# Reshaping a nanobody against an AMP-dependent synthetase/ligase

An arginine on a helix marks this site on the target, an AMP-dependent synthetase/ligase domain-containing protein. It offers a binder a positive charge, hydrogen bonds and a long stem to lean against.

Target sequence: MAALGSAATQGRLHRGDVYMPITPMFHVHAWGLPYVATLLGIKQVYPGRYLPANLLALIAREKVTFSHCVPTILHMLLEHPAAADTDLAHWKVIIGGAALPRALAQRALARGIDISMPRP

Starting nanobody: QVQLQESGGGLVQPGGSLRLSCSASGSIAGMDILGWYRQALGKQRELVANILSDGDKSYIDSVKGRFTISRDNAKNMVYLQMNSLKPEDTAVYFCNAIELEGDYSVRIYNYWGQGTQVTVSS

Predicted structure:
């Protein structure tokens, strides 16, 4: 079984994961992820608007396990009251697009979120 | 690079106890998070417990009240005391350490042990 070995997933997206991108879609398409995930049968969740309440609800309802995300949206998710009642400990996130502050990284890690950064 | 090595796994009957140890090749005092994960056969690795640099601890619901994470910075050891073990606790248990470098734009260094098997069975 092939793990998706693309640089965009850093080998962290596997069969059985549920992928929800939280980054501009042109990045997702440039990485080829919709096509590769479809070929491998990985469930994909495409949110409409990137509103914290909607994203948290999708994570819980669809059991999302893998995302690309930007620091601003991660911050908004963790600040939202619904985050306290959402299981985020099974969520793997690659944080890119901007610098990730230490305080934000610490908060995400304290919730059990498996965060990583893109490689240079 | 810090190397982590787990020990203390084994076969135990339901209701029994085990204490897992994790030895680090370097200082754990500067780590932002220390944790234990587990991976049951055919499943993805899941968080079990973590302890922050300020001493705050958290646990997943299924182990609360039964498992206790602790650390000994002087000996560079992390522990997981597992009491009232159940068959569903059967898994390979991994020690994890995470180091954040920088303040404004962090880099994340993630260290894993090789795992120790815990089997809870009659």
């Amino acid at each position: 079984m092939a793990a998706l070995g693309s640089a965009a997933t850093q080998g962290r997206l596997h069969r059985g994961d549920v992928y929800m991108p939280i980054t501009p879609m042109f990045h997702v398409h440039a990485w080829g992820l919709p096509y590769v995930a479809t070929l491998l049968g990985i469930k994909q969740v495409y949110p409409g608007r990137y509103l914290p309440a909607n994203l948290l609800a999708l994570i819980a309802r669809e059991k999302v396990t893998f995302s690309h995300c930007v620091p601003t949206i991660l911050h908004m998710l963790l600040e939202h009251p619904a985050a306290a009642d959402t299981d985020l400990a099974h969520w793997k996130v690659i944080i890119g697009g901007a610098a990730l502050p230490r305080a934000l990284a610490q908060r995400a890690l304290a919730r059990g979120i498996d965060i990583s950064m893109p490689r240079p | 690079q810090v190397q982590l090595q787990e020990s203390g796994g084994g076969l135990v009957q339901p209701g029994g106890s085990l204490r897992l140890s994790c030895s680090a090749s370097g200082s754990i005092a500067g780590m932002d998070i220390l944790g234990w994960y587990r991976q049951a056969l055919g499943k993805q690795r899941e968080l079990v417990a973590n302890i922050l640099s300020d001493g705050d601890k958290s646990y997943i619901d299924s182990v609360k009240g039964r498992f206790t994470i602790s650390r000994d910075n002087a000996k560079n050891m992390v522990y997981l005391q597992m009491n009232s073990l159940k068959p569903e606790d059967t898994a390979v248990y991994f020690c994890n350490a995470i180091e954040l470098e920088g303040d404004y734009s962090v880099r994340i260094y993630n260290y894993w042990g090789q795992g120790t098997q815990v089997t809870v069975s009659s």

That arginine is the target's R102. Numbering runs sequentially along each chain, without an antibody scheme. Every structure and binding verdict here comes from computation rather than experiment. Each round makes replacements in the baseline, the best binder so far, and only improvements carry forward.

## 1. L100F and Y104G

Both replacements fall in the binder's CDR3 loop. Its L100 rests against target R102, A105, Q106 and L109, with a backbone hydrogen bond to R102, while its Y104 grazes target A99, L100 and P101. Would you call the variant better, worse or tied?

Far worse, in the prediction. No reliable bound arrangement emerges. Phenylalanine may fit the helix poorly, or glycine may loosen the loop, but their effects cannot be separated.

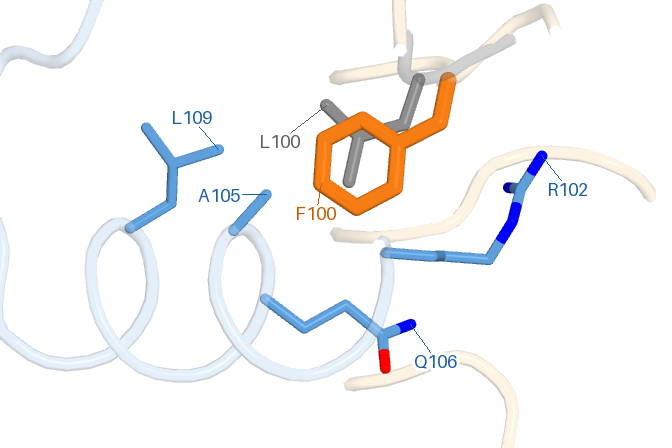
L100F beside target R102, A105, Q106 and L109, with the old side chain gray, the new one orange and the target's residues blue. Only one of the repeated predictions is pictured each time, with dashes for its possible hydrogen bonds; the text counts only contacts that most of the models share.

## 2. Y104D

Aspartate replaces the binder's Y104, which only brushes target A99, L100 and P101. A colleague expects poorer binding; do you agree?

Predicted binding is actually comparable, so the baseline stays. Aspartate skims the same residues, suggesting that the ring contributes little.

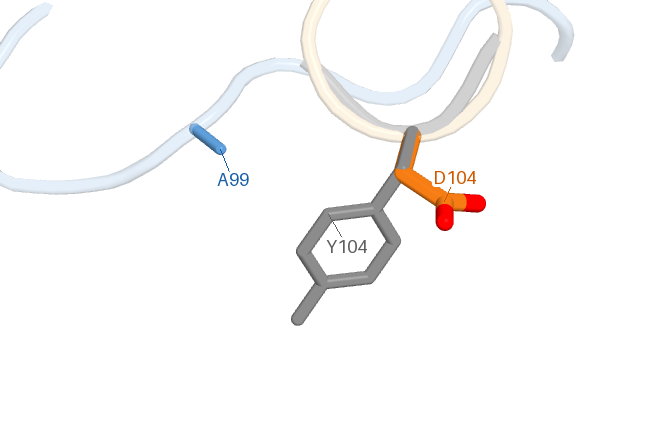
Y104D beside target A99.

## 3. L100Y and S105R

Tyrosine replaces the binder's helix-facing L100, and arginine its S105, a CDR3 residue scarcely reaching target A99 and L100. Does this make a worse binder?

Yes, it is predicted to bind far worse, with no dependable placement on the target. Added bulk or a positive charge near target R102 could be responsible, though neither replacement is isolated here.

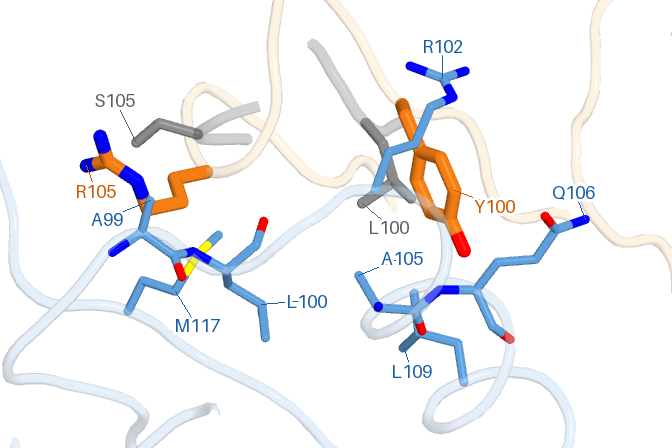
L100Y and S105R among target A99, L100, R102, A105, Q106, L109 and M117.

## 4. S58N

In CDR2, binder S58 lightly meets target A110. Is asparagine predicted to be an improvement?

Yes, and S58N joins the baseline. Asparagine itself remains peripheral, but binder N50 gains a hydrogen bond to the backbone of target A110, while binder L100 loses contact with target A105. The benefit may be indirect, through a small shift of CDR2.

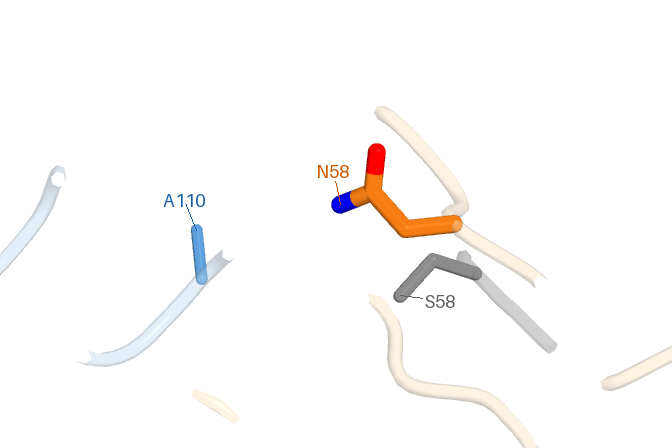
S58N beside target A110.

## 5. L100S

Binder L100, now lying against target R102, Q106 and L109, becomes serine. Is the variant worse at binding than the baseline?

Yes, the computed result is far worse, and no convincing complex forms. A small polar side chain probably cannot cover the helix surface that leucine buries.

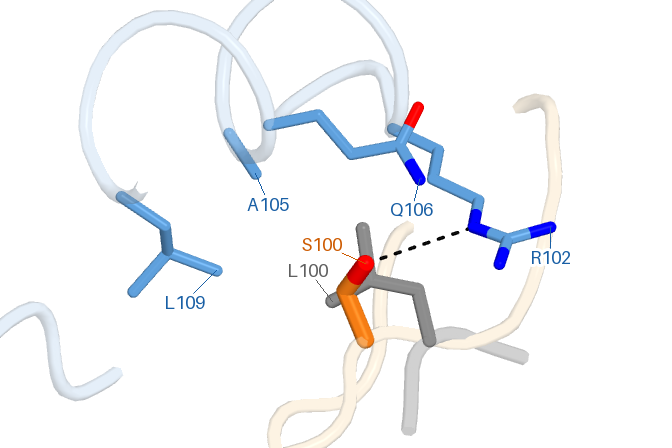
L100S beside target R102, A105, Q106 and L109.

## 6. Y104L

Leucine replaces binder Y104 at the fringe of target A99, L100 and P101. Better, worse or a tie?

A predicted tie, so tyrosine stays. Leucine makes the same glancing contacts. Since aspartate also ties, this position seems fairly indifferent to side-chain chemistry.

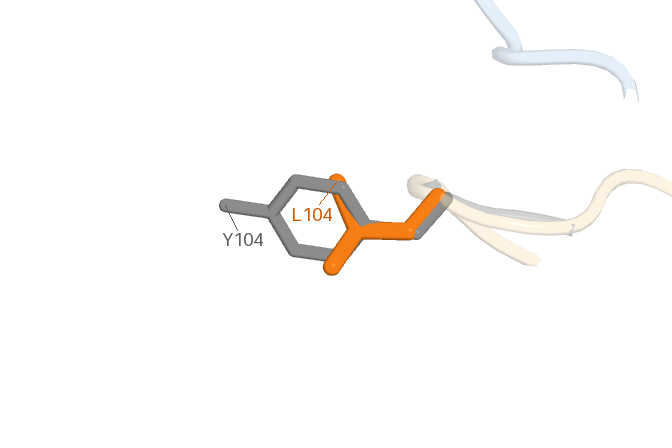
Y104L, with no target residue close enough to be drawn.

## 7. N50D

The binder's N50, in CDR2, hydrogen-bonds to the backbone of target A110. Would a colleague be justified in expecting weaker binding with aspartate?

Yes, modelled binding is worse. D50 touches target A110 without the hydrogen bond, probably because aspartate cannot donate one to a backbone carbonyl. Binder I33 gains contact with target A110, but binder D32 loses its bond to target Q106, and binder L100 leaves target L109.

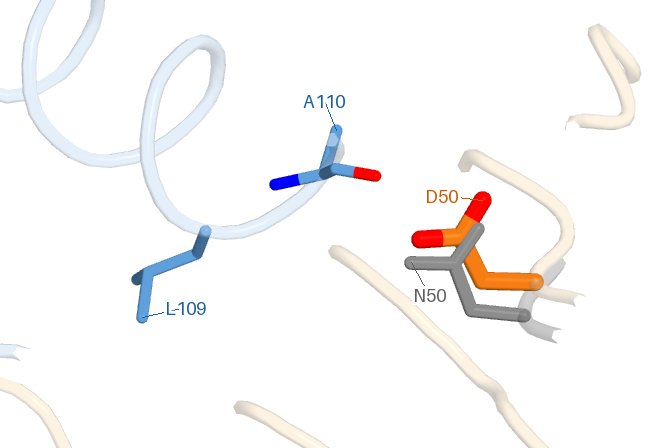
N50D beside target L109 and A110.

## 8. L52S and S105I

Binder L52, in CDR2, leans on target A110 and becomes serine. Binder S105, at the edge of target A99 and L100, becomes isoleucine. Does binding suffer?

No, it is predicted to improve, and both replacements enter the baseline. S52 has no lasting contact. I105 nestles against target L100, R102, A105 and M117, taking over binder V106's backbone pairing and packing with target L100.

Binder N50 and N58 gain bonds to the backbones of target L109 and A110 respectively, and binder I33 reaches A110, while framework Q44 loses its bond to target D17. Either CDR3 burial or a resettled CDR2 could explain the gain, so neither replacement earns sole credit.

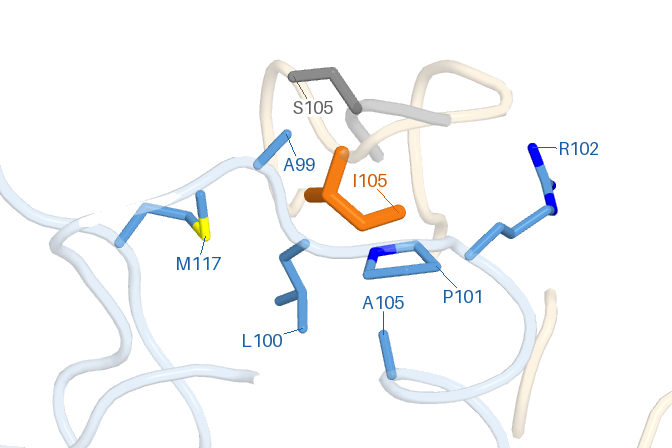
S105I among target A99, L100, P101, R102, A105 and M117.

## 9. I33Y

In CDR1, binder I33 sits against target L109 and A110. Does the prediction make tyrosine a step forward?

No, a step backward. Tyrosine keeps those contacts and adds target Q106, hydrogen-bonding to its backbone. However, binder N50 loses its bond to target A110, and binder L47 parts from target A89. The larger ring may push other parts of the binder out of place.

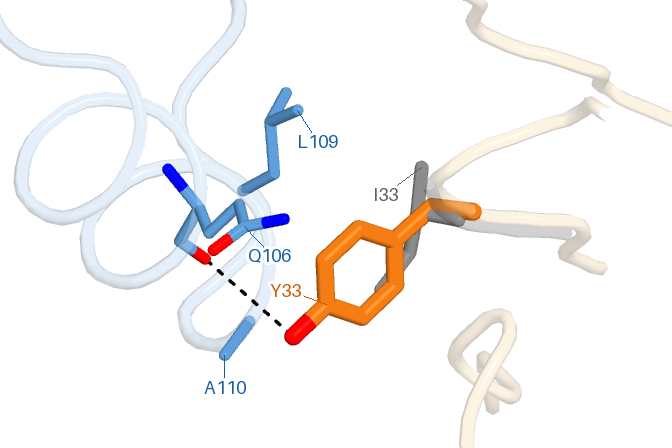
I33Y beside target Q106, L109 and A110.

## 10. I108K

Lysine replaces binder I108, which covers target I115, S116 and M117 from CDR3. Is this worse than the baseline?

Yes, expected binding is worse. Lysine forms a salt bridge with target D114 and both touches and hydrogen-bonds to target I115, but abandons the rest of the patch. Binder V106 gains contacts with target R102 and M117, while binder Y104 and I105 lose target A99 and L100 respectively. The charge pair apparently cannot repay the disturbed packing.

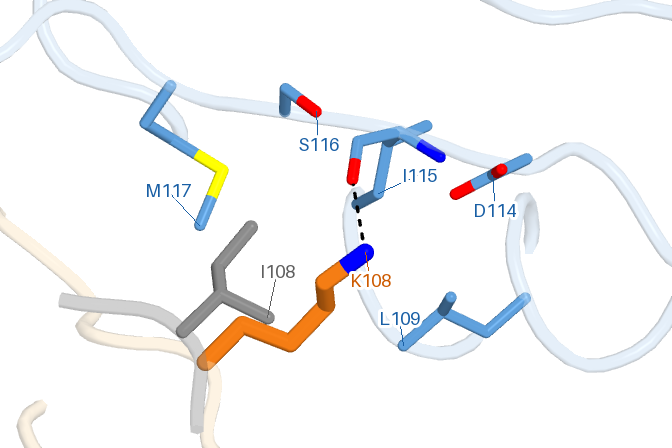
I108K among target L109, D114, I115, S116 and M117.

## 11. D32E

Binder D32, in CDR1, makes a salt bridge with target R102 and a hydrogen bond to target Q106. How would you rate glutamate: better, worse or level?

Worse, as computed. Both interactions survive and glutamate also presses against Q106, but binder L100 loses target A105. The extra length may nudge the helix contact, though these changes hardly explain the result.

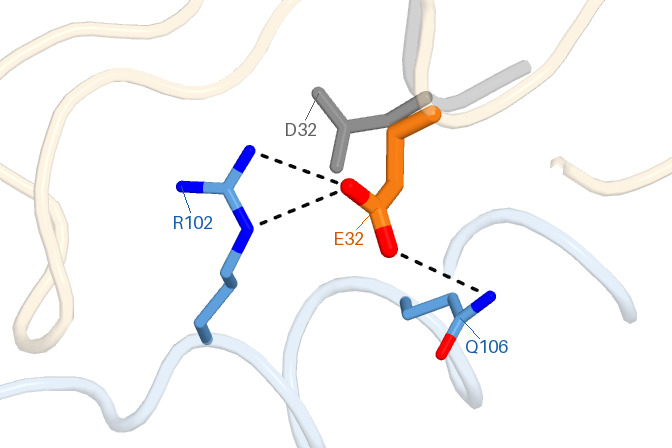
D32E beside target R102 and Q106.

## 12. I105N

Binder I105 pairs backbones with target L100 and lies against it, along with target R102, A105 and M117. Suppose a colleague thinks asparagine will bind more poorly; is that so?

No, it is predicted to bind more strongly, and I105N enters the baseline. Asparagine touches target A99 and hydrogen-bonds to the backbone of target L100. Binder V106 recovers its backbone pairing and packing with that leucine, and framework E46 bonds to target H90. These gains seem to outweigh the lost isoleucine packing and the contacts that binder Y104 and I108 give up with target P101 and S116.

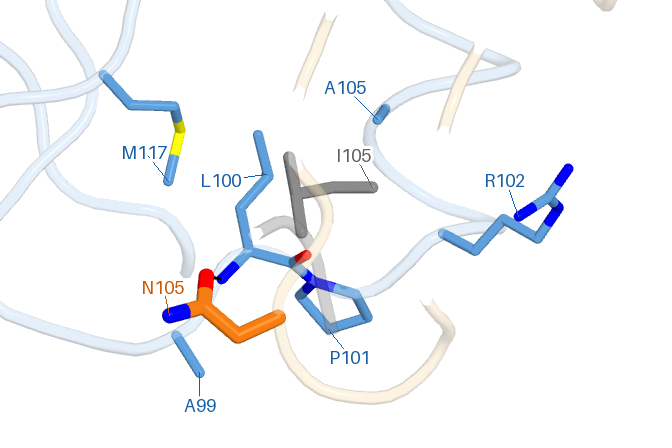
I105N among target A99, L100, P101, R102, A105 and M117.

## 13. L100P

Proline replaces binder L100, which spans target R102, A105, Q106 and L109. Is the binder worse afterward?

Yes, far worse in the model. The backbone bond to target R102 persists and binder D32 adds contact with target Q106, but all the leucine's packing disappears. The side chain therefore seems central, although proline may also constrain the loop.

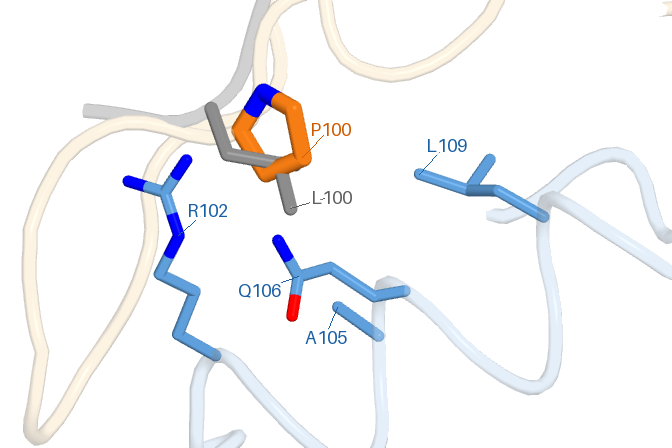
L100P beside target R102, A105, Q106 and L109.

## 14. L100Y

Tyrosine replaces the same helix-covering binder leucine, this time with no accompanying change. Should we expect an improvement?

No, predicted binding declines. Tyrosine lies against target R102, A105 and L109 and hydrogen-bonds to target Q106, while binder I33 and Q44 shift their contacts. Yet binder positions 100 and 103 lose their backbone bonds to R102, and binder D32 its bond to Q106. The ring probably fits only at the expense of this network.

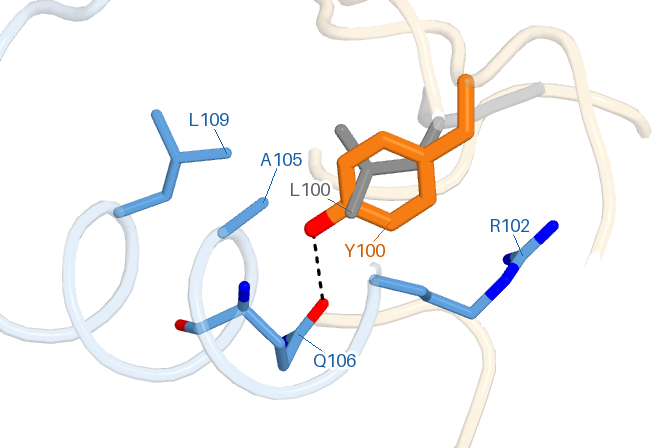
L100Y beside target R102, A105, Q106 and L109.

## 15. I98T and G102Y

In the binder's CDR3, threonine replaces I98, which contacts target L109, and tyrosine replaces G102, whose backbone bonds to target R102. Does this variant bind less well than the baseline?

Yes, far less well, by prediction. T98 still meets L109, and Y102 touches target L100, P101 and R102 and bonds to their backbones. But binder D103 loses its pairing with R102, and binder L100 and Y104 lose target Q106 and A99 respectively. Losing glycine's flexibility or isoleucine's nonpolar bulk could each be the cause.

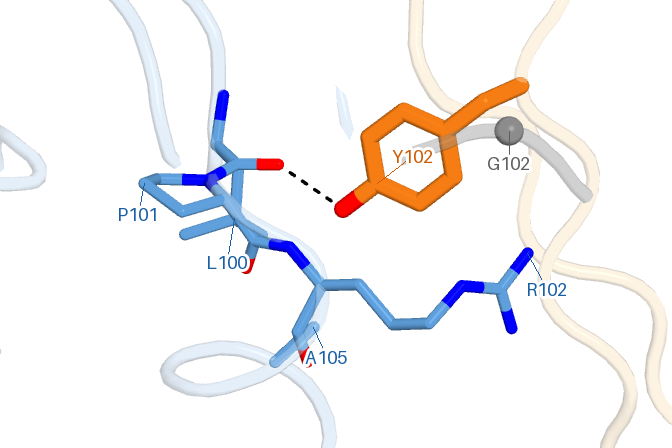
G102Y beside target L100, P101, R102 and A105.

## What this target wants

The best design is the baseline from round 12, carrying L52S, S58N and S105N relative to the start. It is predicted to bind far better than the starting nanobody, with a confidently modelled interface.

Final sequence: QVQLQESGGGLVQPGGSLRLSCSASGSIAGMDILGWYRQALGKQRELVANISSDGDKNYIDSVKGRFTISRDNAKNMVYLQMNSLKPEDTAVYFCNAIELEGDYNVRIYNYWGQGTQVTVSS

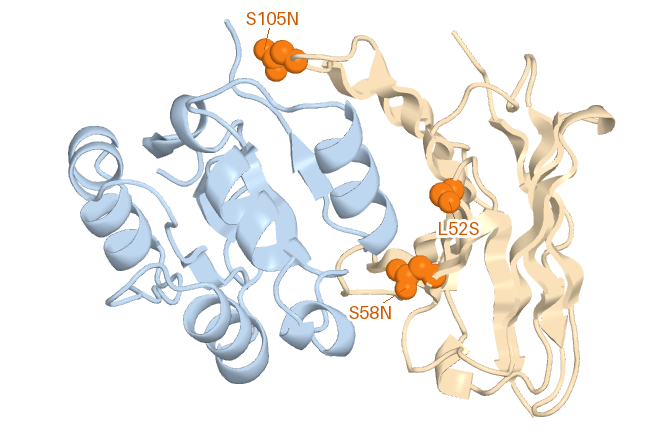
The whole final complex, with the target pale blue, the binder pale orange and side chains that differ from the start as orange spheres.

The predictions favor aliphatic side chains at the heart of the interface: binder L100 across the target helix from R102 to L109, binder I33 and I98 against target L109, and binder I108 over target I115 and M117. Around target R102, they favor a short acid at binder position 32 and backbone bonds from binder L100, G102 and D103.

The target's exposed backbone appears to suit asparagines at binder positions 50, 58 and 105, alongside backbone pairing from binder V106. Binder position 104 tolerates aspartate or leucine.

Within the binder, the predictions advise against aromatics, serine or proline at 100, tyrosine at 33, aspartate at 50, lysine at 108, glutamate at 32, and I98T combined with G102Y. New contacts alone are a poor guide, since several variants gain them while disturbing existing ones and are predicted to bind worse.